Scientist: The site on Anti-silencing function protein 1 poses a mixed chemical problem: hydrophobic side chains lie across a sheet, among charged residues and polar loops. A binder has to cover greasy surface while satisfying the polar groups it takes away from water. Ours is a 63-residue minibinder with two helices and a short strand.

The target sequence is: MSVVSLLGVNILNNPAKFGDSYQFEITFECLEALKSDLEWKLTYVGSATSSEHDQDLDTLLVGPIPVGVNKFIFEADPPDTSKIPDAEILGVTVILLTCSYDNREFVRVGYYVNNEYDSDELNADPPPKPIFEKVRRNILAEKPRVTRFAIKWLVLGA

The starting binder is: QKEPNPLFSKADLKFFLEAIEEVIDKTTGKKRKEILEEQYKKYKEGYNEYPENEGEEVEDTSF

The predicted pose of the binder on its target:
């Protein structure tokens, strides 16, 4: 039984420039008063086959958590483009939105992101050096991949 | 050389490949398709390196 349940994620600025901050409206329910904060984290996954280029984009500690339904906006930093190989910027990538309690991850939401230029001319003939200012990201928000993990909850009055 | 990303199970990679295929199907333009197809090929090779029964699961797309 999870004390905190993710109820929804609404992506407020999508599509957007590759370099724009993310804005996630997160809705969750908390069933019992907790001793510690929740940690929300956004991760850019540079490769599904290697962790070498993963980037921790931002974290947010939220608390104390009221019992009931809670809603907030997580504004997170975009990826550092200097750490992305030029050949890997366009195409489908993954971002992971996770929440942890007491350093234990209990929910992970994966989104696929299609990255392409905002002009047909550039997409038809992409330059070898990416023009990052003209790259748009489109988060495939209709197909989140939600994974839940059972963890120990540290409730008040325990 | 290539180590699996610990953030991705075999099932995660299967669903990622399906997402790439869907984007390819909706993509016009030869060069854009080539980029996506090369990406697909790379991750398909990685997927085939996982043990057969690791990551077998039903995709959960609901909150």
């Amino acid at each position: 039984m999870s004390v905190v349940s993710l109820l929804g994620v609404n992506i407020l600025n999508n599509p957007a420039k590759f370099g724009d901050s993310y804005q996630f409206e997160i809705t969750f329910e908390c069933l019992e008063a907790l001793k510690s904060d929740l940690e929300w984290k956004l991760t850019y996954v540079g490769s599904a086959t290697s962790s070498e280029h993963d980037q921790d984009l931002d974290t947010l500690l939220v608390g104390p958590i009221p019992v009931g339904v809670n809603k907030f906006i997580f504004e997170a930093d975009p990826p550092d483009t200097s750490k992305i190989p030029d050949a890997e910027i366009l195409g489908v990538t993954v971002i992971l939105l996770t929440c942890s309690y007491d350093n234990r991850e209990f929910v992970r939401v994966g989104y696929y992101v299609n990255n392409e230029y905002d002009s047909d001319e550039l997409n038809a003939d992409p330059p070898p050096k990416p023009i990052f200012e003209k790259v748009r990201r489109n988060i495939l928000a209709e197909k989140p991949r939600v994974t839940r993990f059972a963890i120990k909850w540290l409730v008040l009055g325990a | 050389q290539k180590e699996p990303n610990p953030l991705f199970s075999k099932a995660d990679l299967k669903f990622f490949l399906e997402a790439i295929e869907e984007v390819i199907d909706k993509t016009t333009g030869k060069k854009r398709k080539e980029i996506l197809e090369e990406q697909y090929k790379k991750y398909k090779e990685g997927y085939n390196e996982y043990p057969e029964n690791e990551g077998e699961e039903v995709e959960d797309t609901s909150f």

Colleague: Every structure and every effect on binding we discuss is a computed prediction, with no measurement behind it.

Scientist: What does L7Q do, in the binder's opening loop?

Colleague: It is predicted to impair binding. Leucine rests against target L96 and makes a backbone hydrogen bond with target R108. Glutamine still reaches L96 and hydrogen bonds to target D54 and R108, but those bonds may not repay the cost of stripping water from an amide. Leucine stays.

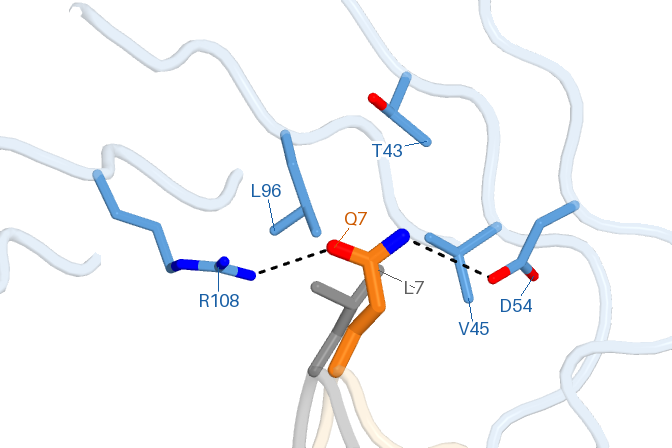
Binder L7Q near target T43, V45, D54, L96 and R108, with the old side chain gray, the new one orange and target residues blue. Only one of the repeated predictions is pictured each time, with dashes for its possible hydrogen bonds; a bond that most other predictions lack is treated as absent in the text.

Scientist: How about F15Y in the first helix, with V58E in the strand?

Colleague: Predicted binding is about the same. Either ring at binder position 15 lies against target R145, and neither residue at 58 holds a steady contact. Binder E57 loses its salt bridge to R145, at no evident net cost. Neither mutation is carried forward.

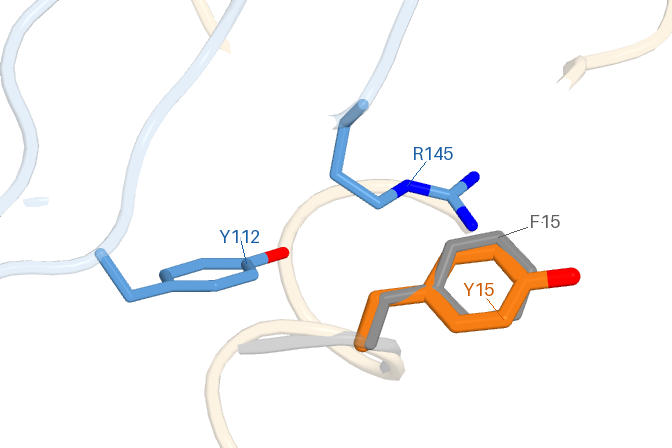
Binder F15Y beside target Y112 and R145.

Scientist: And D60T, in the strand?

Colleague: This mutant is expected to impair binding. Binder D60 pairs its backbone with target V146 and forms a salt bridge with target R148. Threonine preserves the pairing but has no charge to offer the arginine. That probably explains the setback, even though binder E59 picks up a salt bridge to target R145.

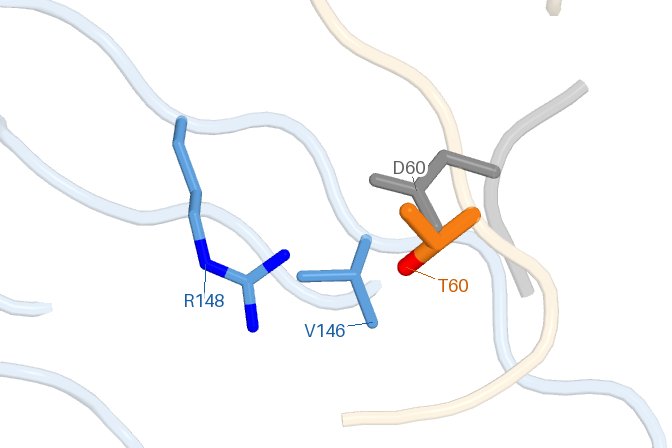
Binder D60T with target V146 and R148.

Scientist: What happens with A11Y in the first helix and L36S in the second?

Colleague: Together they are predicted to impair binding severely. Binder A11 only grazes target R145, while binder L36 covers target G91. The mutant cannot be placed reliably, so its contacts are unknown. Tyrosine might crowd the interface, or serine might be too small and polar to cover the glycine, but the effects can't be separated.

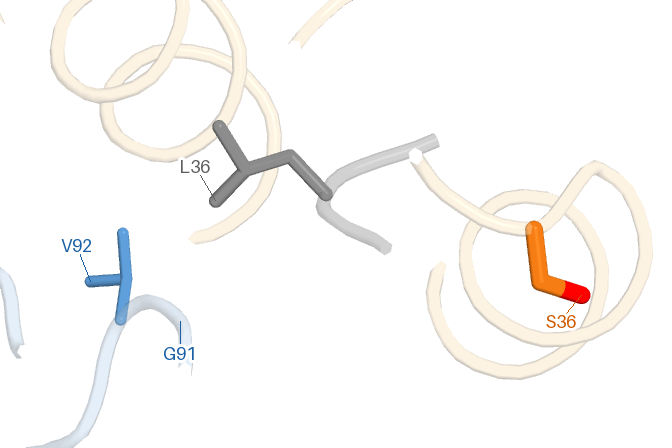
Binder L36S near target G91 and V92, with the mutant overlaid on the earlier design's pose.

Scientist: Take F8R in the opening loop, with K31Q in the second helix.

Colleague: The prediction is impaired binding. Binder F8 sits on a hydrophobic patch of target V45, A48 and V94. Arginine instead bonds to the backbone of target S47, A48 and S50 and pairs with target D54. The pose shifts, and binder N5 loses its own bonds to that loop. Binder Q31 keeps the lysine's contact with target A124 but loses P126. Uncovering the patch is a plausible cause, though neither mutation is isolated.

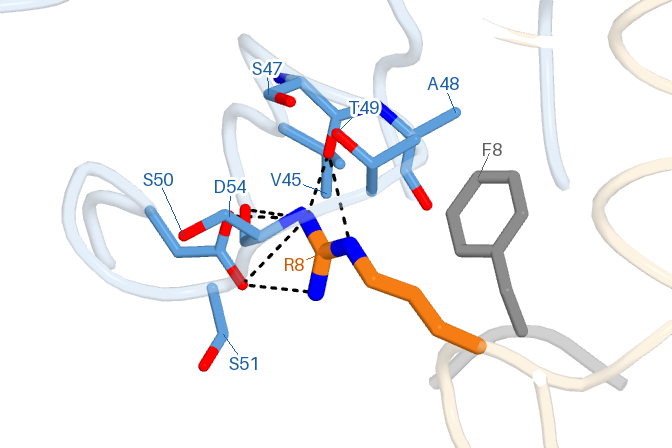
Binder F8R with target V45, D54 and the loop from S47 to S51.

Scientist: What about D60N?

Colleague: It is computed to impair binding. Asparagine is close to aspartate in shape, but neutral. The salt bridge to target R148 disappears, and the backbone pairing with target V146 dwindles to a faint touch. As with threonine, I infer that the missing charge matters in this arginine-rich region.

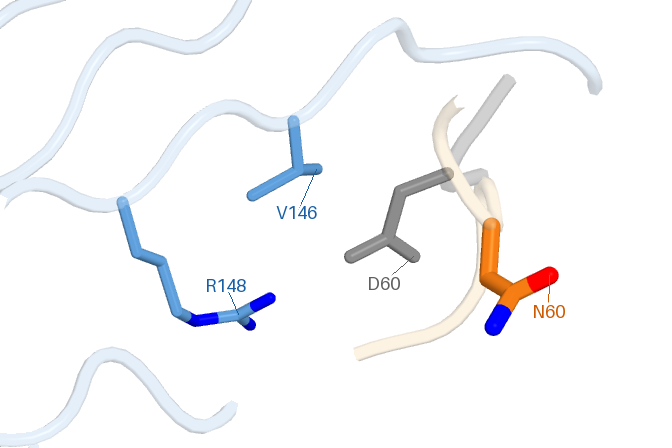
Binder D60N alongside target V146 and R148.

Scientist: And D60Y, combined with E57Q just before the strand?

Colleague: That pair is predicted to impair binding. Glutamine gives up the salt bridge to target R145. Tyrosine leans on target R145 and V146, without aspartate's backbone pairing or its bridge to target R148. The ring's added surface apparently cannot replace those polar interactions.

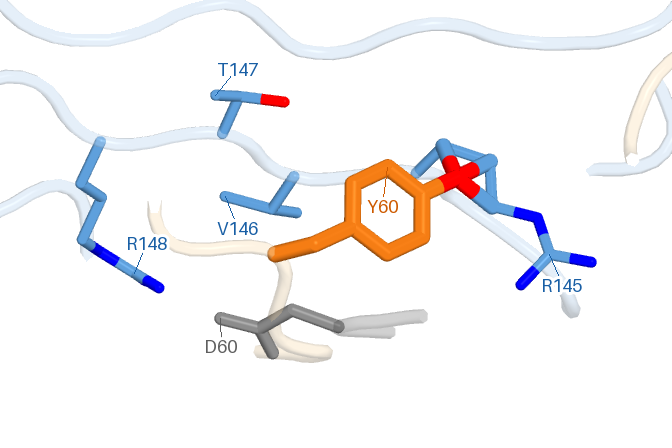
Binder D60Y against the target stretch from R145 to R148.

Scientist: What of the binder's two ends, with E3A and F63L?

Colleague: Modelled binding is impaired. Binder position 3 only brushes target T49 and S50, before and after. Binder F63, however, nestles among target L6, L7, G8, V9, V109, P144 and V146, where leucine finds no lasting hold. This hydrophobic pocket seems to suit a broad aromatic ring, although F63L comes paired with another mutation.

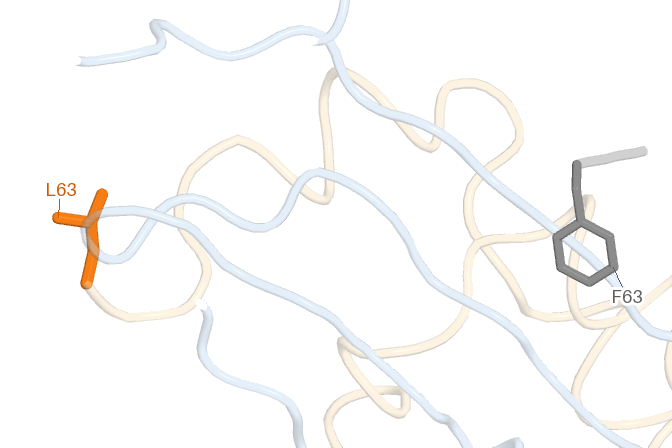
Binder F63L, with the old binder overlaid on the new pose and no target residue near enough to draw.

Scientist: How does D60P fare?

Colleague: It is expected to impair binding, so aspartate remains. Proline touches target R145, but has neither a charge for target R148 nor a backbone NH for pairing with target V146. Binder T61 now hydrogen bonds to the V146 backbone, seemingly too little compensation.

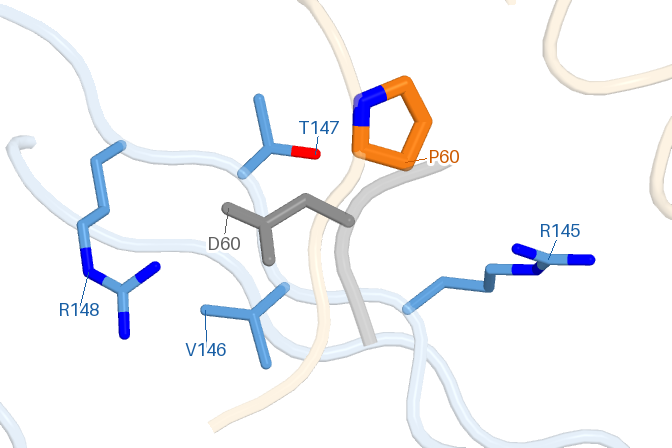
Binder D60P with target R145, V146, T147 and R148.

Scientist: Consider P6E in the opening loop and K42D in the second helix.

Colleague: They are predicted to impair binding greatly. Binder P6 skims target S51, and binder K42 forms a salt bridge with target E88. Neither replacement keeps a stable contact. Aspartate may be repelled by E88, and losing proline may loosen the loop, so either could contribute. The starting binder is still the best design so far.

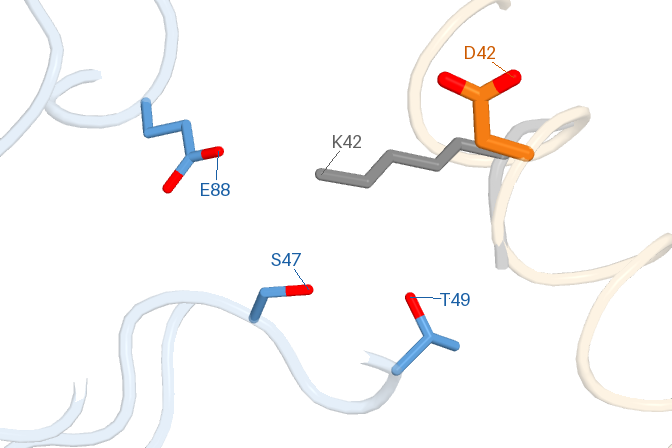
Binder K42D near target S47, T49 and E88.

Scientist: What about E3K, with G29S in the loop between the helices?

Colleague: This mutant is predicted to improve binding and becomes the best design so far. Lysine loses glutamate's faint contact with target T49 and S50, while serine lightly meets target N123 and A124, where glycine has no steady partner. Binder R32 and Y43 gain hydrogen bonds to the backbones of target N115 and A48, respectively. The mutated residues' own contacts explain little, and neither can take sole credit.

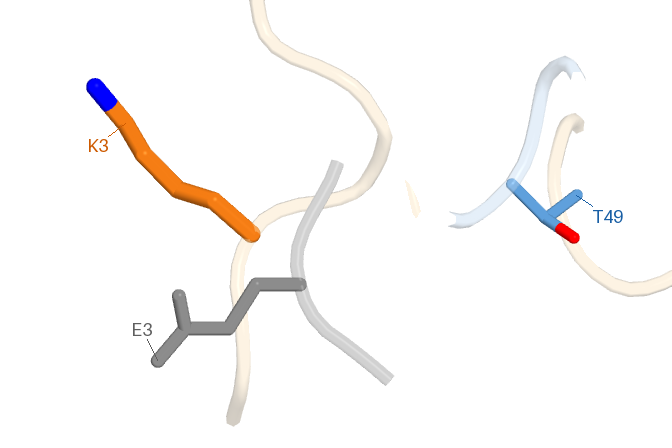
Binder E3K beside target T49.

Scientist: On that background, what do V23P in the first helix and Y43L in the second do?

Colleague: They sharply impair predicted binding. Proline loses valine's contact with target V92 and may distort the helix. Binder Y43 lies along target S47, A48 and T49 and hydrogen bonds to the A48 backbone, whereas leucine hardly reaches that loop. Binder F16 also loses contact with target V92 and T93, suggesting that the disturbance spreads.

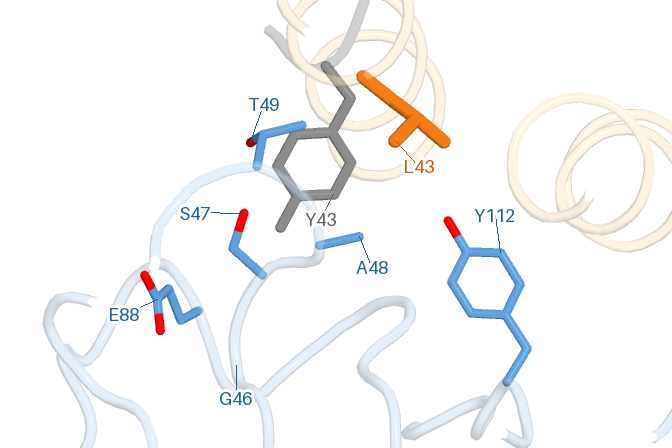
Binder Y43L with target G46 to T49, E88 and Y112.

Scientist: And V58E by itself?

Colleague: It leaves predicted binding essentially unchanged and isn't kept. Valine has no persistent contact, and glutamate only glances off target R145. Merely placing an acid near an arginine appears insufficient.

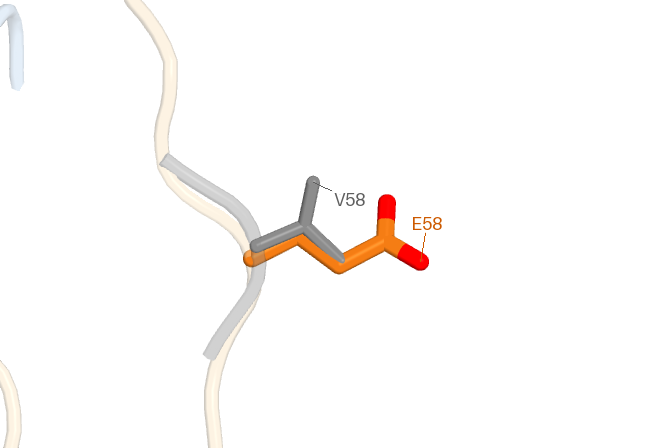
Binder V58E, with no target residue close enough to show.

Scientist: What does F8L do in the opening loop?

Colleague: It is computed to improve binding, and is carried forward. Leucine retains target V45 and A48 while letting go of V94. Elsewhere, binder D12 and F15 gain contacts with target Y112, and binder S29 bonds to the backbone of target N123. Perhaps a smaller side chain lets the helix settle while, unlike arginine, keeping this spot hydrophobic.

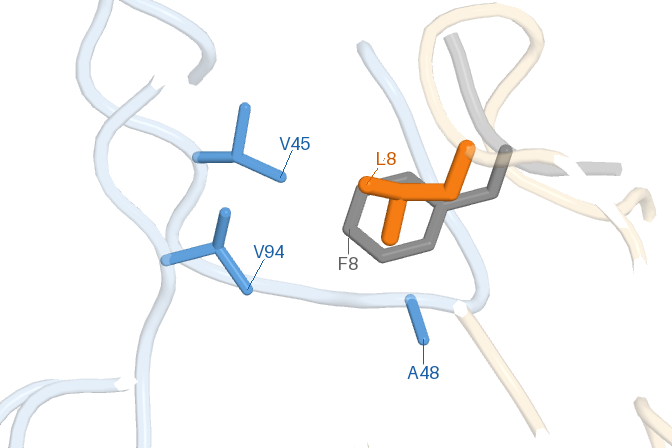
Binder F8L among target V45, A48 and V94.

Scientist: How about E57A, just ahead of the strand?

Colleague: The prediction is improved binding, so alanine joins the best design so far. By this stage binder E57 has no steady contact, its original salt bridge having gone. Alanine tucks against target F149, and a methyl group plausibly suits that ring better than a carboxylate. The gain comes despite binder L8 slipping off target V45.

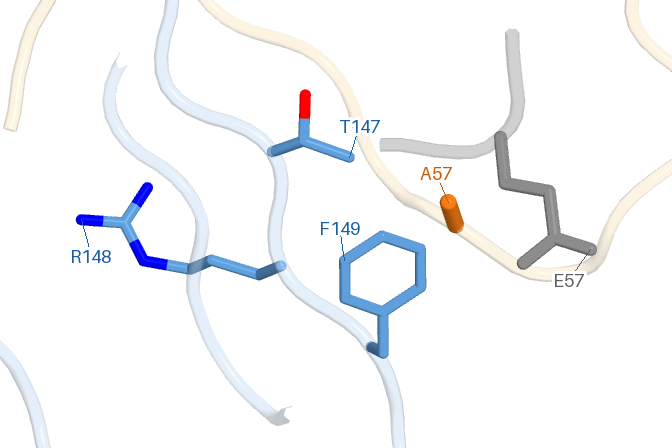
Binder E57A next to target T147, R148 and F149.

Scientist: And L13M together with F15Y, both in the first helix?

Colleague: They are predicted to improve binding, and both are kept. Methionine settles against target A48, which leucine scarcely reaches. Tyrosine contacts target Y112 and R145, just as phenylalanine does. Binder K3 also gains backbone pairing with target T49 and S50. The earlier neutral mutant containing F15Y hints that methionine matters more, but the background differs and L13M is not isolated.

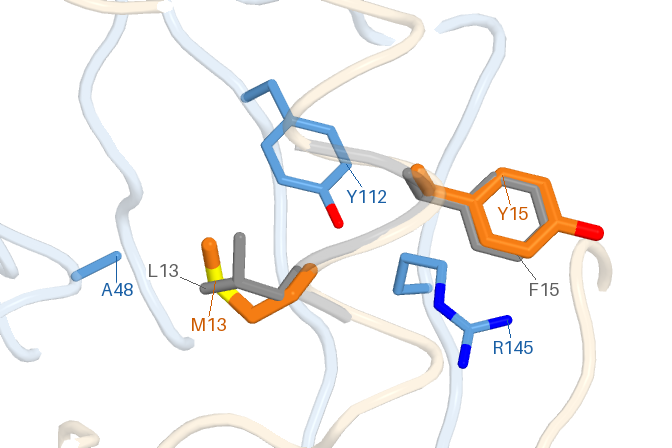
Binder L13M and F15Y with target A48, Y112 and R145.

Scientist: What happens with I20D, in the same helix?

Colleague: It is expected to impair binding heavily. Isoleucine covers target V92. Aspartate abandons that contact and hydrogen bonds to target Y112, while binder D12 and Y15 lose their hold on Y112 and binder F16 leaves target A48. A charge in this hydrophobic area probably costs far more than the new bond returns. Isoleucine stays.

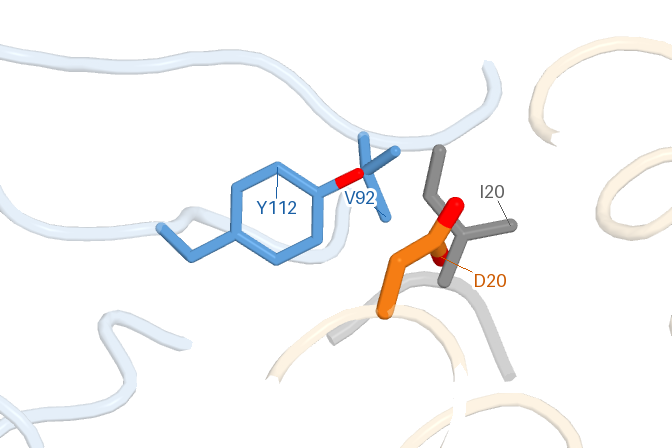
Binder I20D near target V92 and Y112.

Scientist: Which design comes out best overall?

Colleague: The one carrying E3K, F8L, L13M, F15Y, G29S and E57A. It is predicted to bind far better than the start, with a confidently modelled interface.

Its sequence is: QKKPNPLLSKADMKYFLEAIEEVIDKTTSKKRKEILEEQYKKYKEGYNEYPENEGEAVEDTSF

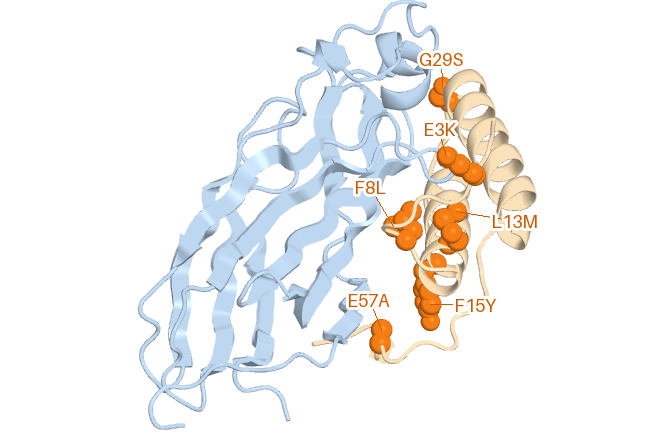
The whole final complex, with the target pale blue, the binder pale orange and side chains that differ from the start as orange spheres.

Scientist: So what does this target want from a binder?

Colleague: The predictions favor a hydrophobic center, with binder F16, I20 and V23 over target V92, binder L36 on target G91, and binder L7 on target L96. Around target A48 they favor leucine at binder position 8, accompanied by M13 and Y43, with binder N5 hydrogen bonding to the same loop. Either phenylalanine or tyrosine at binder position 15 can lie against target Y112 and R145.

Toward the binder's tail, they favor alanine at 57 beside target F149, aspartate at 60 with its backbone paired to target V146, and an aromatic ring at 63. Complementary charges line the rim, where binder D12, E22, R32 and K42 meet target R145, K143, E116 and E88, respectively. The evidence is most direct for binder positions 7, 8, 20, 57 and 60, while the rest depends on paired mutations or contacts alone.

The predictions argue against polar or charged residues on the hydrophobic patches, proline in the contacting helix or strand, and removing or reversing a charge that has a steady partner. Extra hydrogen bonds alone are no sign of better predicted binding.